# Mutating a nanobody against a YdhG-like protein

Our target is a YdhG-like domain-containing protein from an unclassified Pedobacter.

Target sequence: MKPVEAYISQFNEPARSMLNEIRSIFFELFPDIEERISYNMPSYRNEKYTLYFAGYKNHIGFYPIGRGIELEDELSDYRAKNAKDTLHFPYNNPLPTELIKKIIMLHLTS

Starting nanobody, numbered sequentially along the chain: DVQLQASGGGSVQAGGSLRLSCVASQNISRISIMGWYRQVPGSQRERVALIYKTVTFYAGSVEGRFTISRDNAKNSIYLQMNNLKPEDSAVYYCRAFRRKSYWGQGTQVTVSS

Modelled complex:
Amino acid sequence: MKPVEAYISQFNEPARSMLNEIRSIFFELFPDIEERISYNMPSYRNEKYTLYFAGYKNHIGFYPIGRGIELEDELSDYRAKNAKDTLHFPYNNPLPTELIKKIIMLHLTS
Amino acid sequence: DVQLQASGGGSVQAGGSLRLSCVASQNISRISIMGWYRQVPGSQRERVALIYKTVTFYAGSVEGRFTISRDNAKNSIYLQMNNLKPEDSAVYYCRAFRRKSYWGQGTQVTVSS
């Protein structure tokens, strides 16, 4: 079992399915991307940039997504109020899958 | 490793059109994301357009005027540039994303007012 699979397996639904969906997007867009556990959470990196996500009590955290990305109007509802460069995806809402694809693509192709 | 060769640049009057081409040395059907970037001297390269399968992304400054397309049979991507403006003048580069980025050599686009 890969480390990220083991990490995700510790969560109950709907978190487990949502975390797996985000993971699958990374490999769909970047089949050769480096996947590892870093800072006790899934991480995905290329030569310049790294993205992380993690499951929390009520949401998935996703970071770092700085201000000024071309998607800011779409991101405003997901910006964490008290954490820098952090997006929250609450478990009680549908995962915005198409937006997440755009975020990953734009961040890792900067 | 992927080698990319960009072409199709030139000089054009404002309002004109150009079509850029980028040919890859390898089968691009196995490359998920490709794109066009541009650079003005003294600035960083900026993302102009990306293509992933049939999904496309454009910089706001070019949306509605530029179209990226992909032809896997010809191992090529294209950038159709319509209604060109002087601020579109730059060196244009194609880019492919695998384990790392691969860049084509640039092709100059010059738009006169």

Every structure and every effect on binding here is computed, and none is measured.

## 1. S32M/I33W/R99Y

We take the starting nanobody as our template. In its CDR1, Ser32 rests on the target's Leu29, and Ile33 on the target's Leu29, Phe30 and Met105. Its CDR3 Arg99 lies against target Asp32. The predicted effect of S32M/I33W/R99Y on binding is a large reduction. No reliable pose emerges, so we have no new contacts to read. Tryptophan may crowd the hydrophobic patch, but we cannot separate the mutations.

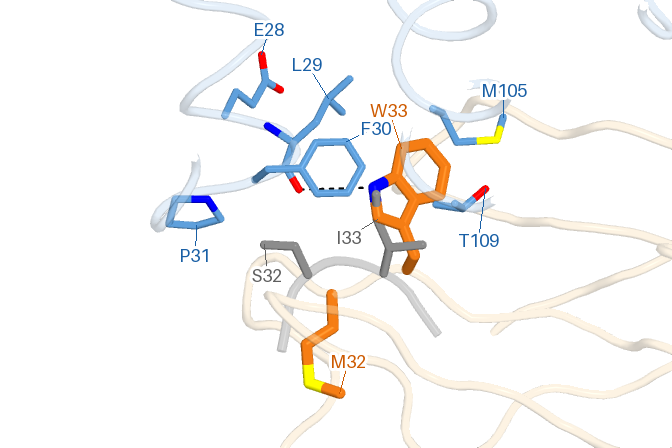
I33W and S32M near target Leu29, Phe30 and Met105, with old side chains gray, new ones orange and target residues blue. Throughout, dashed lines are the polar contacts of just the one model drawn; the description keeps to bonds found in a majority of the models.

## 2. I33P/L50R/F97L

This mutant changes Ile33 along with CDR2's Leu50, which touches target Met105 and Thr109, and CDR3's Phe97, which also touches Thr109. It is expected to be a far looser binder than the template. The complex cannot be placed with confidence. Proline may distort the loop, and arginine puts a charge against a largely nonpolar surface; either could contribute.

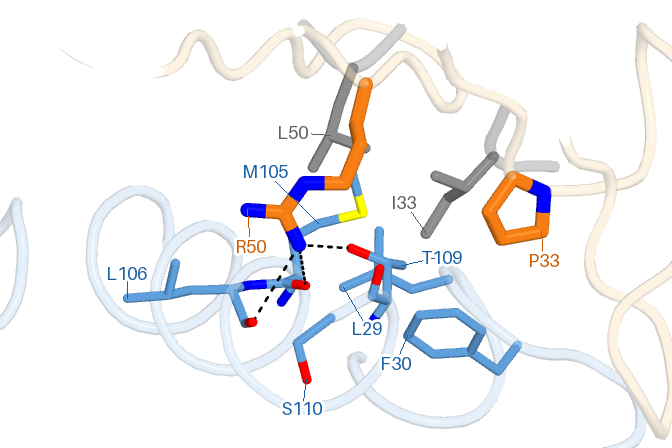
L50R and I33P with target Leu29, Phe30, Met105 and Thr109.

## 3. L50A

Now we shorten only Leu50, which covers Met105 and Thr109 on a target helix. The L50A mutant is predicted to bind worse. Alanine just grazes Thr109, and although the nanobody's Ile33 picks up that residue, it apparently cannot compensate. Leucine's bulk seems to fill useful space.

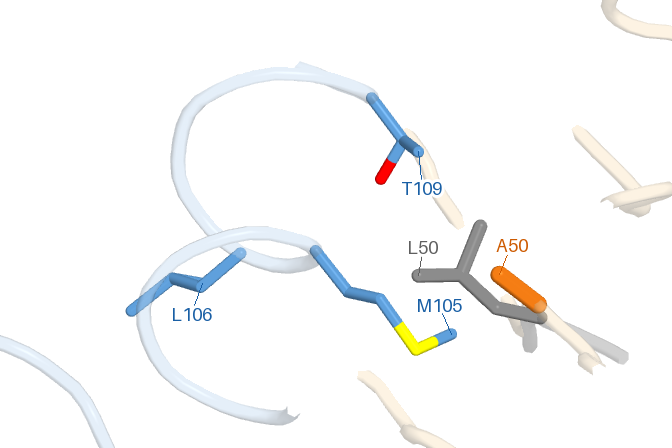
L50A beside target Met105, Leu106 and Thr109.

## 4. R98K

In CDR3, Arg98 forms a salt bridge with Asp32 in a target loop. After R98K, the modelled interface is plausibly as stable as before, and we keep the template. Lysine retains the charge but hardly reaches Asp32. The bridge may be worth little, as often happens where water competes for charged groups.

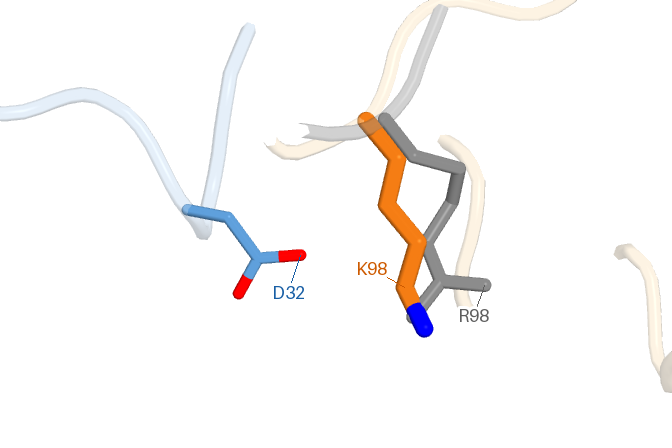
R98K and target Asp32.

## 5. K100R

Further along CDR3, Lys100 brushes the target's Glu47. For K100R, the prediction is no real change, so the template stays. Arginine makes the same marginal contact, which suggests that the two positive side chains are interchangeable in this setting.

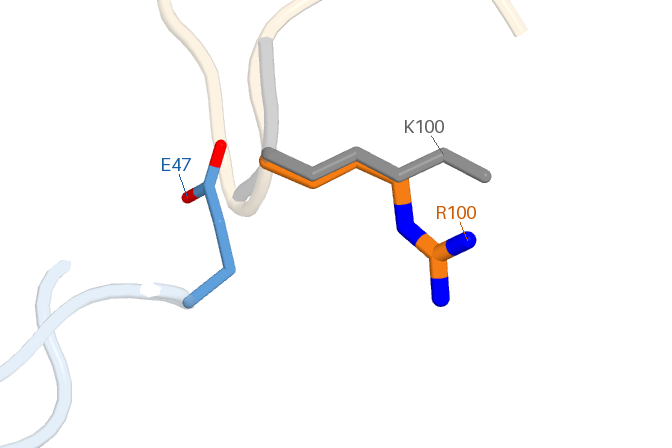
K100R and target Glu47.

## 6. S32R/Y52Q/S101N

CDR2's Tyr52 hydrogen-bonds to target Glu28 and lies against Glu28, Leu29 and Met105. We change it together with Ser32, on target Leu29, and Ser101, which skims target Glu47. The computed effect on binding is a large reduction.

Arg32 reaches the target's Leu29 and Pro31, but Gln52 keeps only Leu29, and Asn101 has no lasting contact. Framework Arg47 also loses its hydrogen bond to the backbone of target Thr109. Thinner packing at position 52 may matter, though no mutation is isolated.

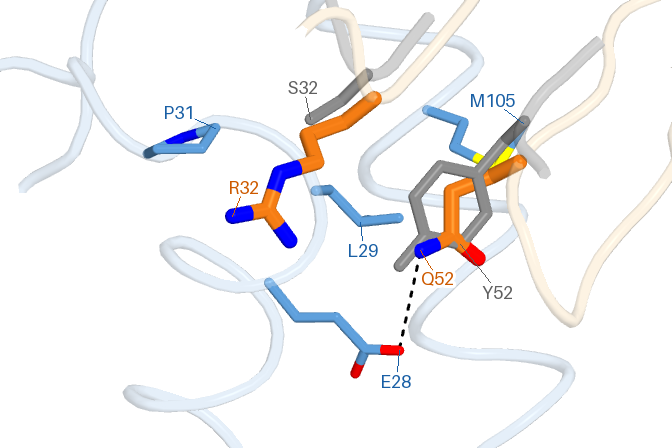
Y52Q and S32R with target Glu28, Leu29, Pro31 and Met105.

## 7. I33K/L50I/Y52F

The nanobody's Ile33, Leu50 and Tyr52 all touch target Met105, and Tyr52 also hydrogen-bonds to target Glu28. This mutant is expected to bind far more loosely than the template. We get no dependable pose. A lysine among hydrophobic residues is one suspect, but the mutant also reshapes position 50 and removes the tyrosine hydroxyl.

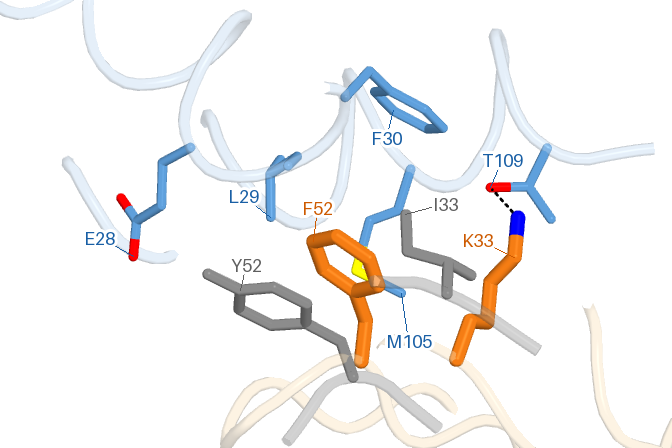
Y52F and I33K with target Glu28, Leu29, Phe30 and Met105.

## 8. Y52R/F57Y/R98K

Here we replace Tyr52 and Arg98, partners of target Glu28 and Asp32, plus CDR2's Phe57, which sits on target Lys102 and Met105. The mutant is predicted to bind about equally well, and the template stands.

Arg52 hydrogen-bonds to the target backbone at Glu28 and Leu29, Tyr57 moves to target Glu70 and Leu106, and Lys98 disengages. The nanobody's Val55 gains target Leu29 and Met105, while its Tyr37 and Arg47 lose hydrogen bonds to the target backbone. Gains and losses seem to cancel.

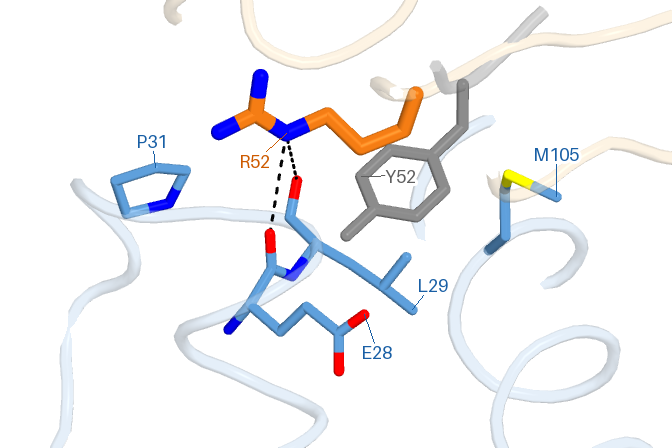
Y52R with target Glu28, Leu29, Pro31 and Met105.

## 9. A59S

Ala59, in CDR2, makes glancing contact with Glu70 in a target loop. With A59S, the predicted interface is about as stable as before, so we leave it aside. Serine stays just as peripheral, and its hydroxyl apparently finds no steady target partner.

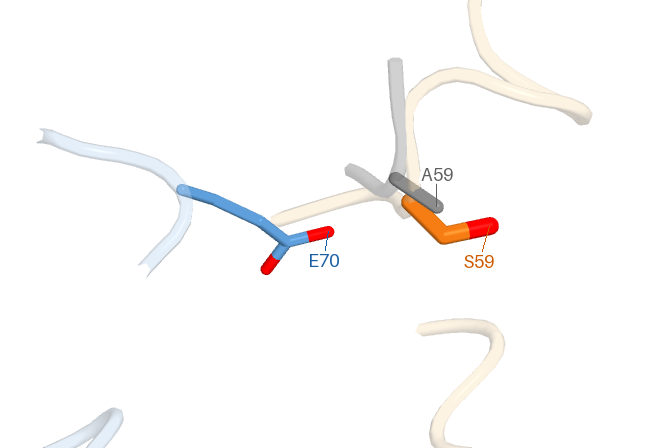
A59S and target Glu70.

## 10. S32P

We return to the nanobody's Ser32, against target Leu29, and change it alone. The prediction for S32P is an improvement, and it becomes our template. Proline holds Leu29 and adds target Pro31. Arginine reached both in a much poorer combination, so contact alone may not be the explanation; proline's compact, nonpolar ring may also steady CDR1.

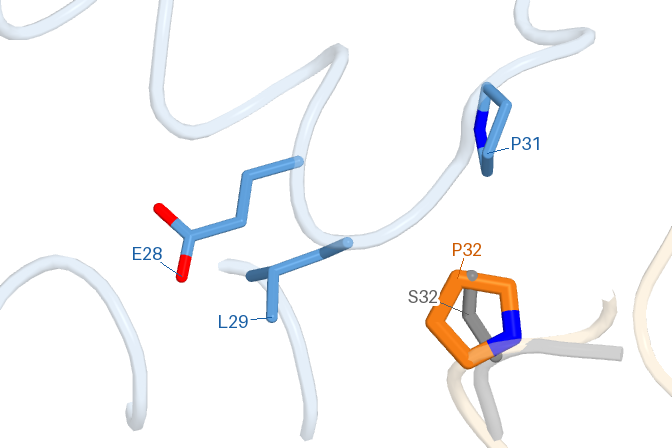
S32P with target Glu28, Leu29 and Pro31.

## 11. I33V/Y52H/K100R

In this template, Ile33 covers target Leu29, Phe30 and Met105, Tyr52 hydrogen-bonds to target Glu28, and Lys100 grazes target Glu47. The computed effect of changing them together is neutral, so the template remains.

Val33 keeps Leu29 and Phe30 but loses Met105. His52 touches Glu28, Leu29 and Met105 without the hydrogen bond, and Arg100 remains marginal. These smaller residues at 33 and 52 seem to cover the patch adequately between them.

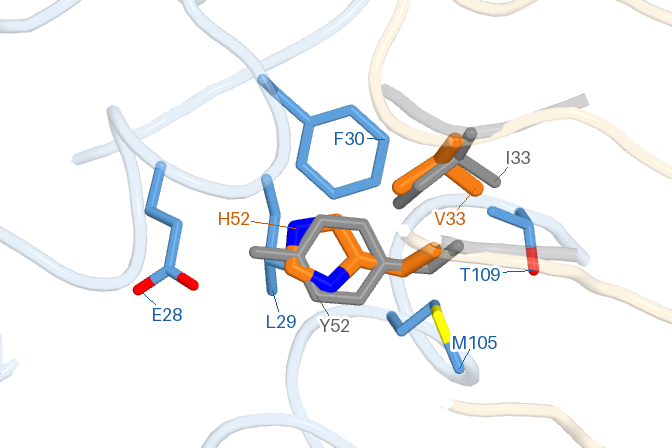
I33V and Y52H with target Glu28, Leu29, Phe30 and Met105.

## 12. R30S/K100N/S101L

CDR1's Arg30 has no stable target contact. Lys100 skims target Glu47, to which Ser101 now hydrogen-bonds through both backbone and side chain. The mutant is expected to be on par with the template, which we keep.

None of the new residues holds on to the target, and the nanobody's Arg95 loses its bond to the backbone of target Thr109. However, its Arg98 gains target Pro31, and its Arg99 gains packing and a backbone hydrogen bond with target Asp32. CDR3 appears able to trade one foothold for another.

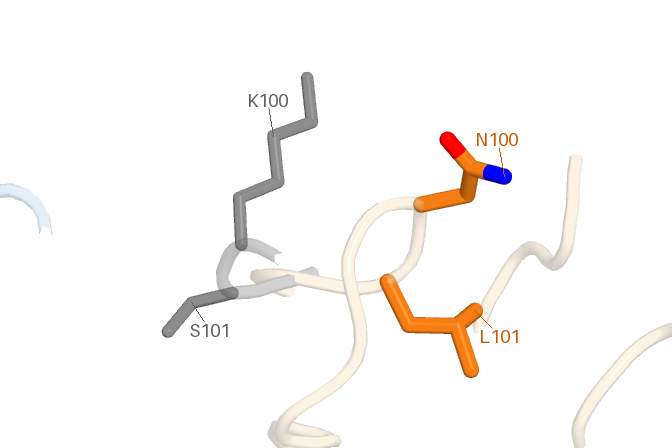
S101L and K100N, with the old binder laid onto the new pose and no target residue close enough to draw.

## 13. F57I/F97T/R98Y

The template's Phe57 now rests on target Leu106, its Phe97 on target Phe30 and Thr109, and its Arg98 bridges to target Asp32. This mutant is predicted to bind about as well, and we do not carry it forward.

Ile57 spans the target's Lys102, Met105 and Leu106, while Thr97 and Tyr98 make only faint contact. The nanobody's Arg99 takes over the salt bridge, but framework Tyr37 and Arg47 lose hydrogen bonds to target Thr109. Again, compensation seems likely.

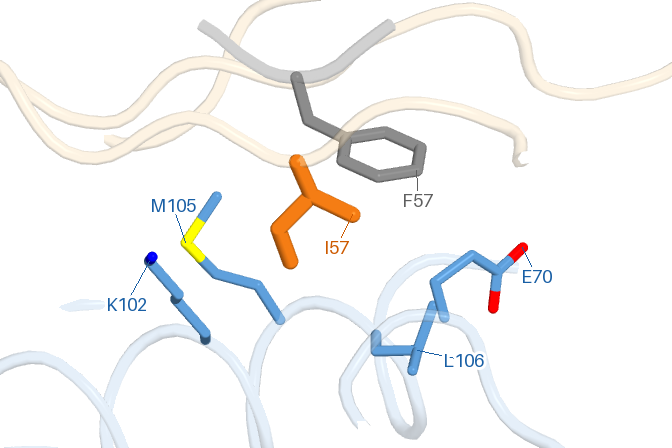
F57I with target Glu70, Lys102, Met105 and Leu106.

## 14. F57L

Next we change only Phe57, on target Leu106. After F57L, the modelled interface is plausibly less stable. Leucine touches the target's Lys102, Met105 and Leu106, just as isoleucine did in a neutral combination. The nanobody's Arg99 gains target Asp32, while its Ser101 loses the backbone bond to target Glu47. These contacts do not clearly explain the decline.

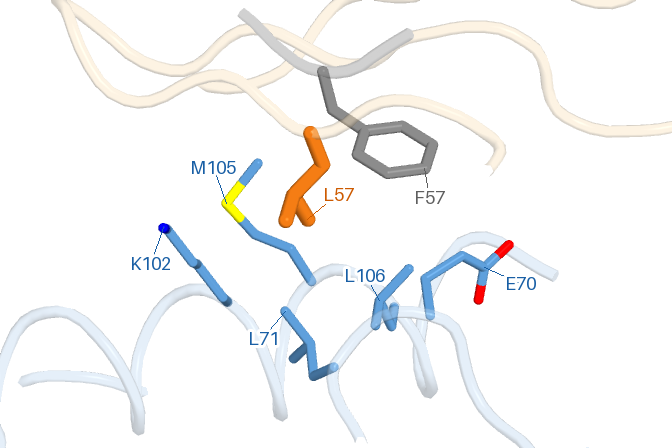
F57L with target Glu70, Lys102, Met105 and Leu106.

## 15. Y58F/F97Y/S101T

CDR2's Tyr58 brushes target Glu70, Phe97 lies on target Phe30 and Thr109, and Ser101 hydrogen-bonds to target Glu47. The prediction for this mutant is a large step back.

Tyr97 keeps its predecessor's partners, while Phe58 and Thr101 lose theirs. Yet mutant 12 gave up the Glu47 bonds at no net cost. The new hydroxyl at 97 might be poorly accommodated, but the contacts leave the cause unresolved.

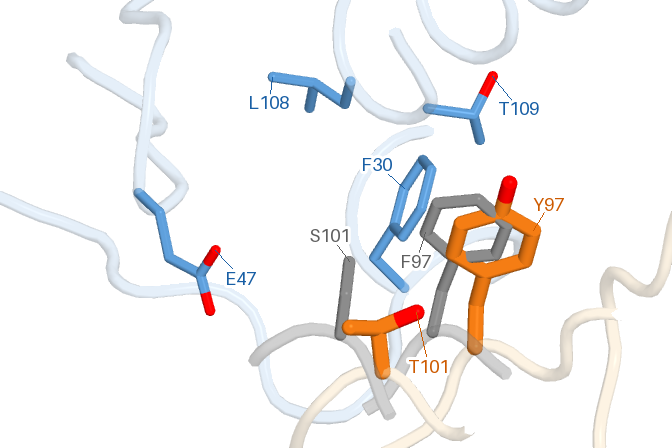
F97Y and S101T with target Phe30, Glu47 and Thr109.

## 16. I33Y

Now Ile33 changes alone, where it meets the target's Leu29, Phe30 and Met105. The predicted effect of I33Y on binding is a large reduction, and no trustworthy pose remains. Tryptophan, proline and lysine here also belonged to mutants without one, whereas valine was tolerated. We can infer a snug site suited to a compact, branched hydrophobic side chain.

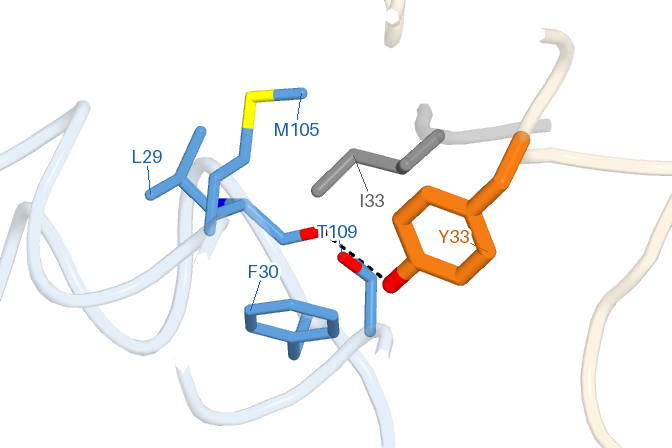
I33Y with target Leu29, Phe30, Met105 and Thr109.

## 17. V55M

In the template, CDR2's Val55 has no consistent contact with the target. The V55M mutant is expected to be a tighter binder, and it becomes the template. Methionine reaches Lys101 and Met105 on the target helix, and the nanobody's Arg99 settles against target Asp32. The longer, flexible side chain probably bridges a gap, meeting the target's methionine and the hydrocarbon part of its lysine.

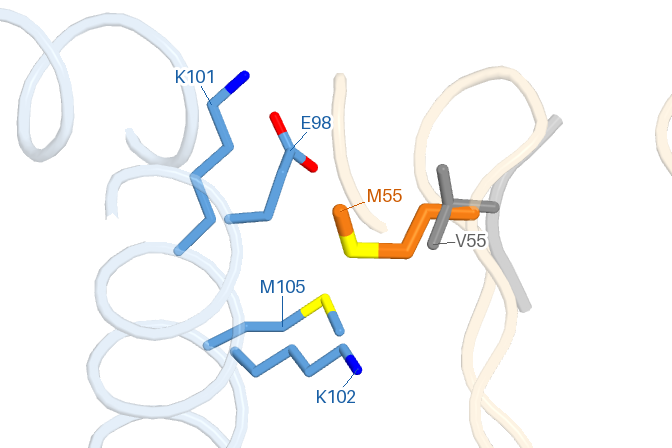
V55M with target Glu98, Lys101, Lys102 and Met105.

## 18. I33V/R98G/K100R

Ile33 sits on target Leu29, Phe30 and Met105, Arg98 bridges to target Asp32, and Lys100 grazes target Glu47. This mutant is predicted to bind better, and we carry all its mutations forward.

Val33 keeps the same partners, Arg100 now lies against Glu47, and Gly98 gives up the salt bridge. Glycine may let CDR3 settle differently. However, I33V and K100R previously appeared only in neutral mutants on other templates, and R98G is never tested alone, so the credit belongs to the combination.

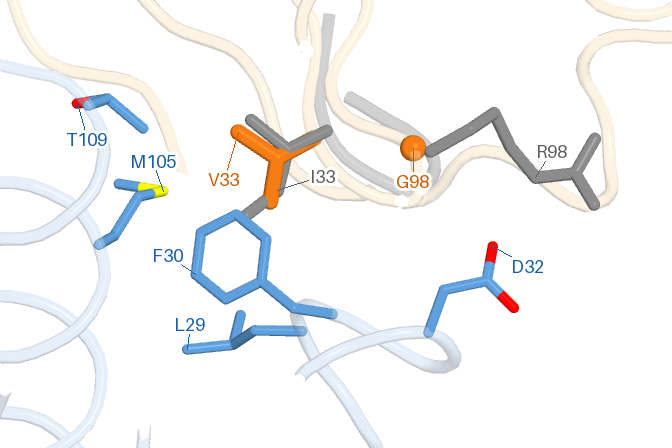
I33V and R98G with target Leu29, Phe30, Asp32, Met105 and Thr109.

## What this target wants from a binder

The best design carries S32P/I33V/V55M/R98G/K100R. It has a confidently modelled interface and is predicted to bind far better than the starting nanobody.

Final sequence: DVQLQASGGGSVQAGGSLRLSCVASQNISRIPVMGWYRQVPGSQRERVALIYKTMTFYAGSVEGRFTISRDNAKNSIYLQMNNLKPEDSAVYYCRAFGRRSYWGQGTQVTVSS

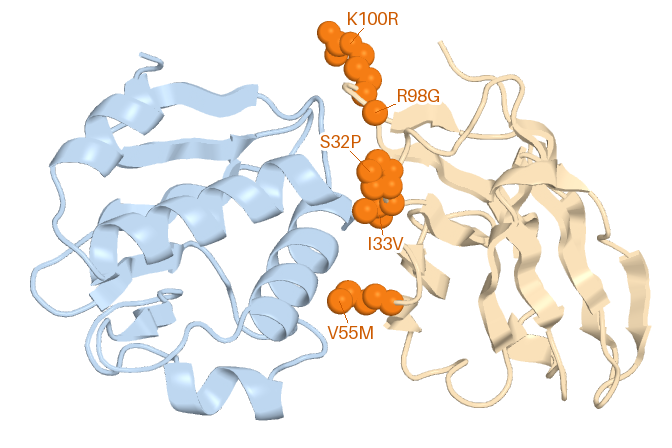
The whole final complex, with the target pale blue, the binder pale orange and side chains that differ from the start as orange spheres.

The predictions favor well-fitted nonpolar packing on the target's Leu29, Phe30, Pro31, Met105, Leu106 and Thr109. On the nanobody, that means proline at 32, isoleucine or valine at 33, leucine at 50, and methionine at 55 reaching target Lys101, Lys102 and Met105. Phenylalanine is the safest choice at 57 and 97, although some combinations tolerate replacements.

Polar contacts surround this core. The nanobody's Tyr37, Arg47 and Arg95 hydrogen-bond to the end of the target helix at Leu106 and Thr109, though these positions are never mutated. Its Tyr52 bonds to target Glu28, with histidine and arginine tolerated in combinations. CDR3 positions 98 to 101 look more adaptable, and the salt bridge to target Asp32 appears dispensable.

The predictions argue against a bulky aromatic at 33, alanine at 50 and leucine at 57. They also caution against charges at 33 or 50, although that evidence comes only from combined mutations.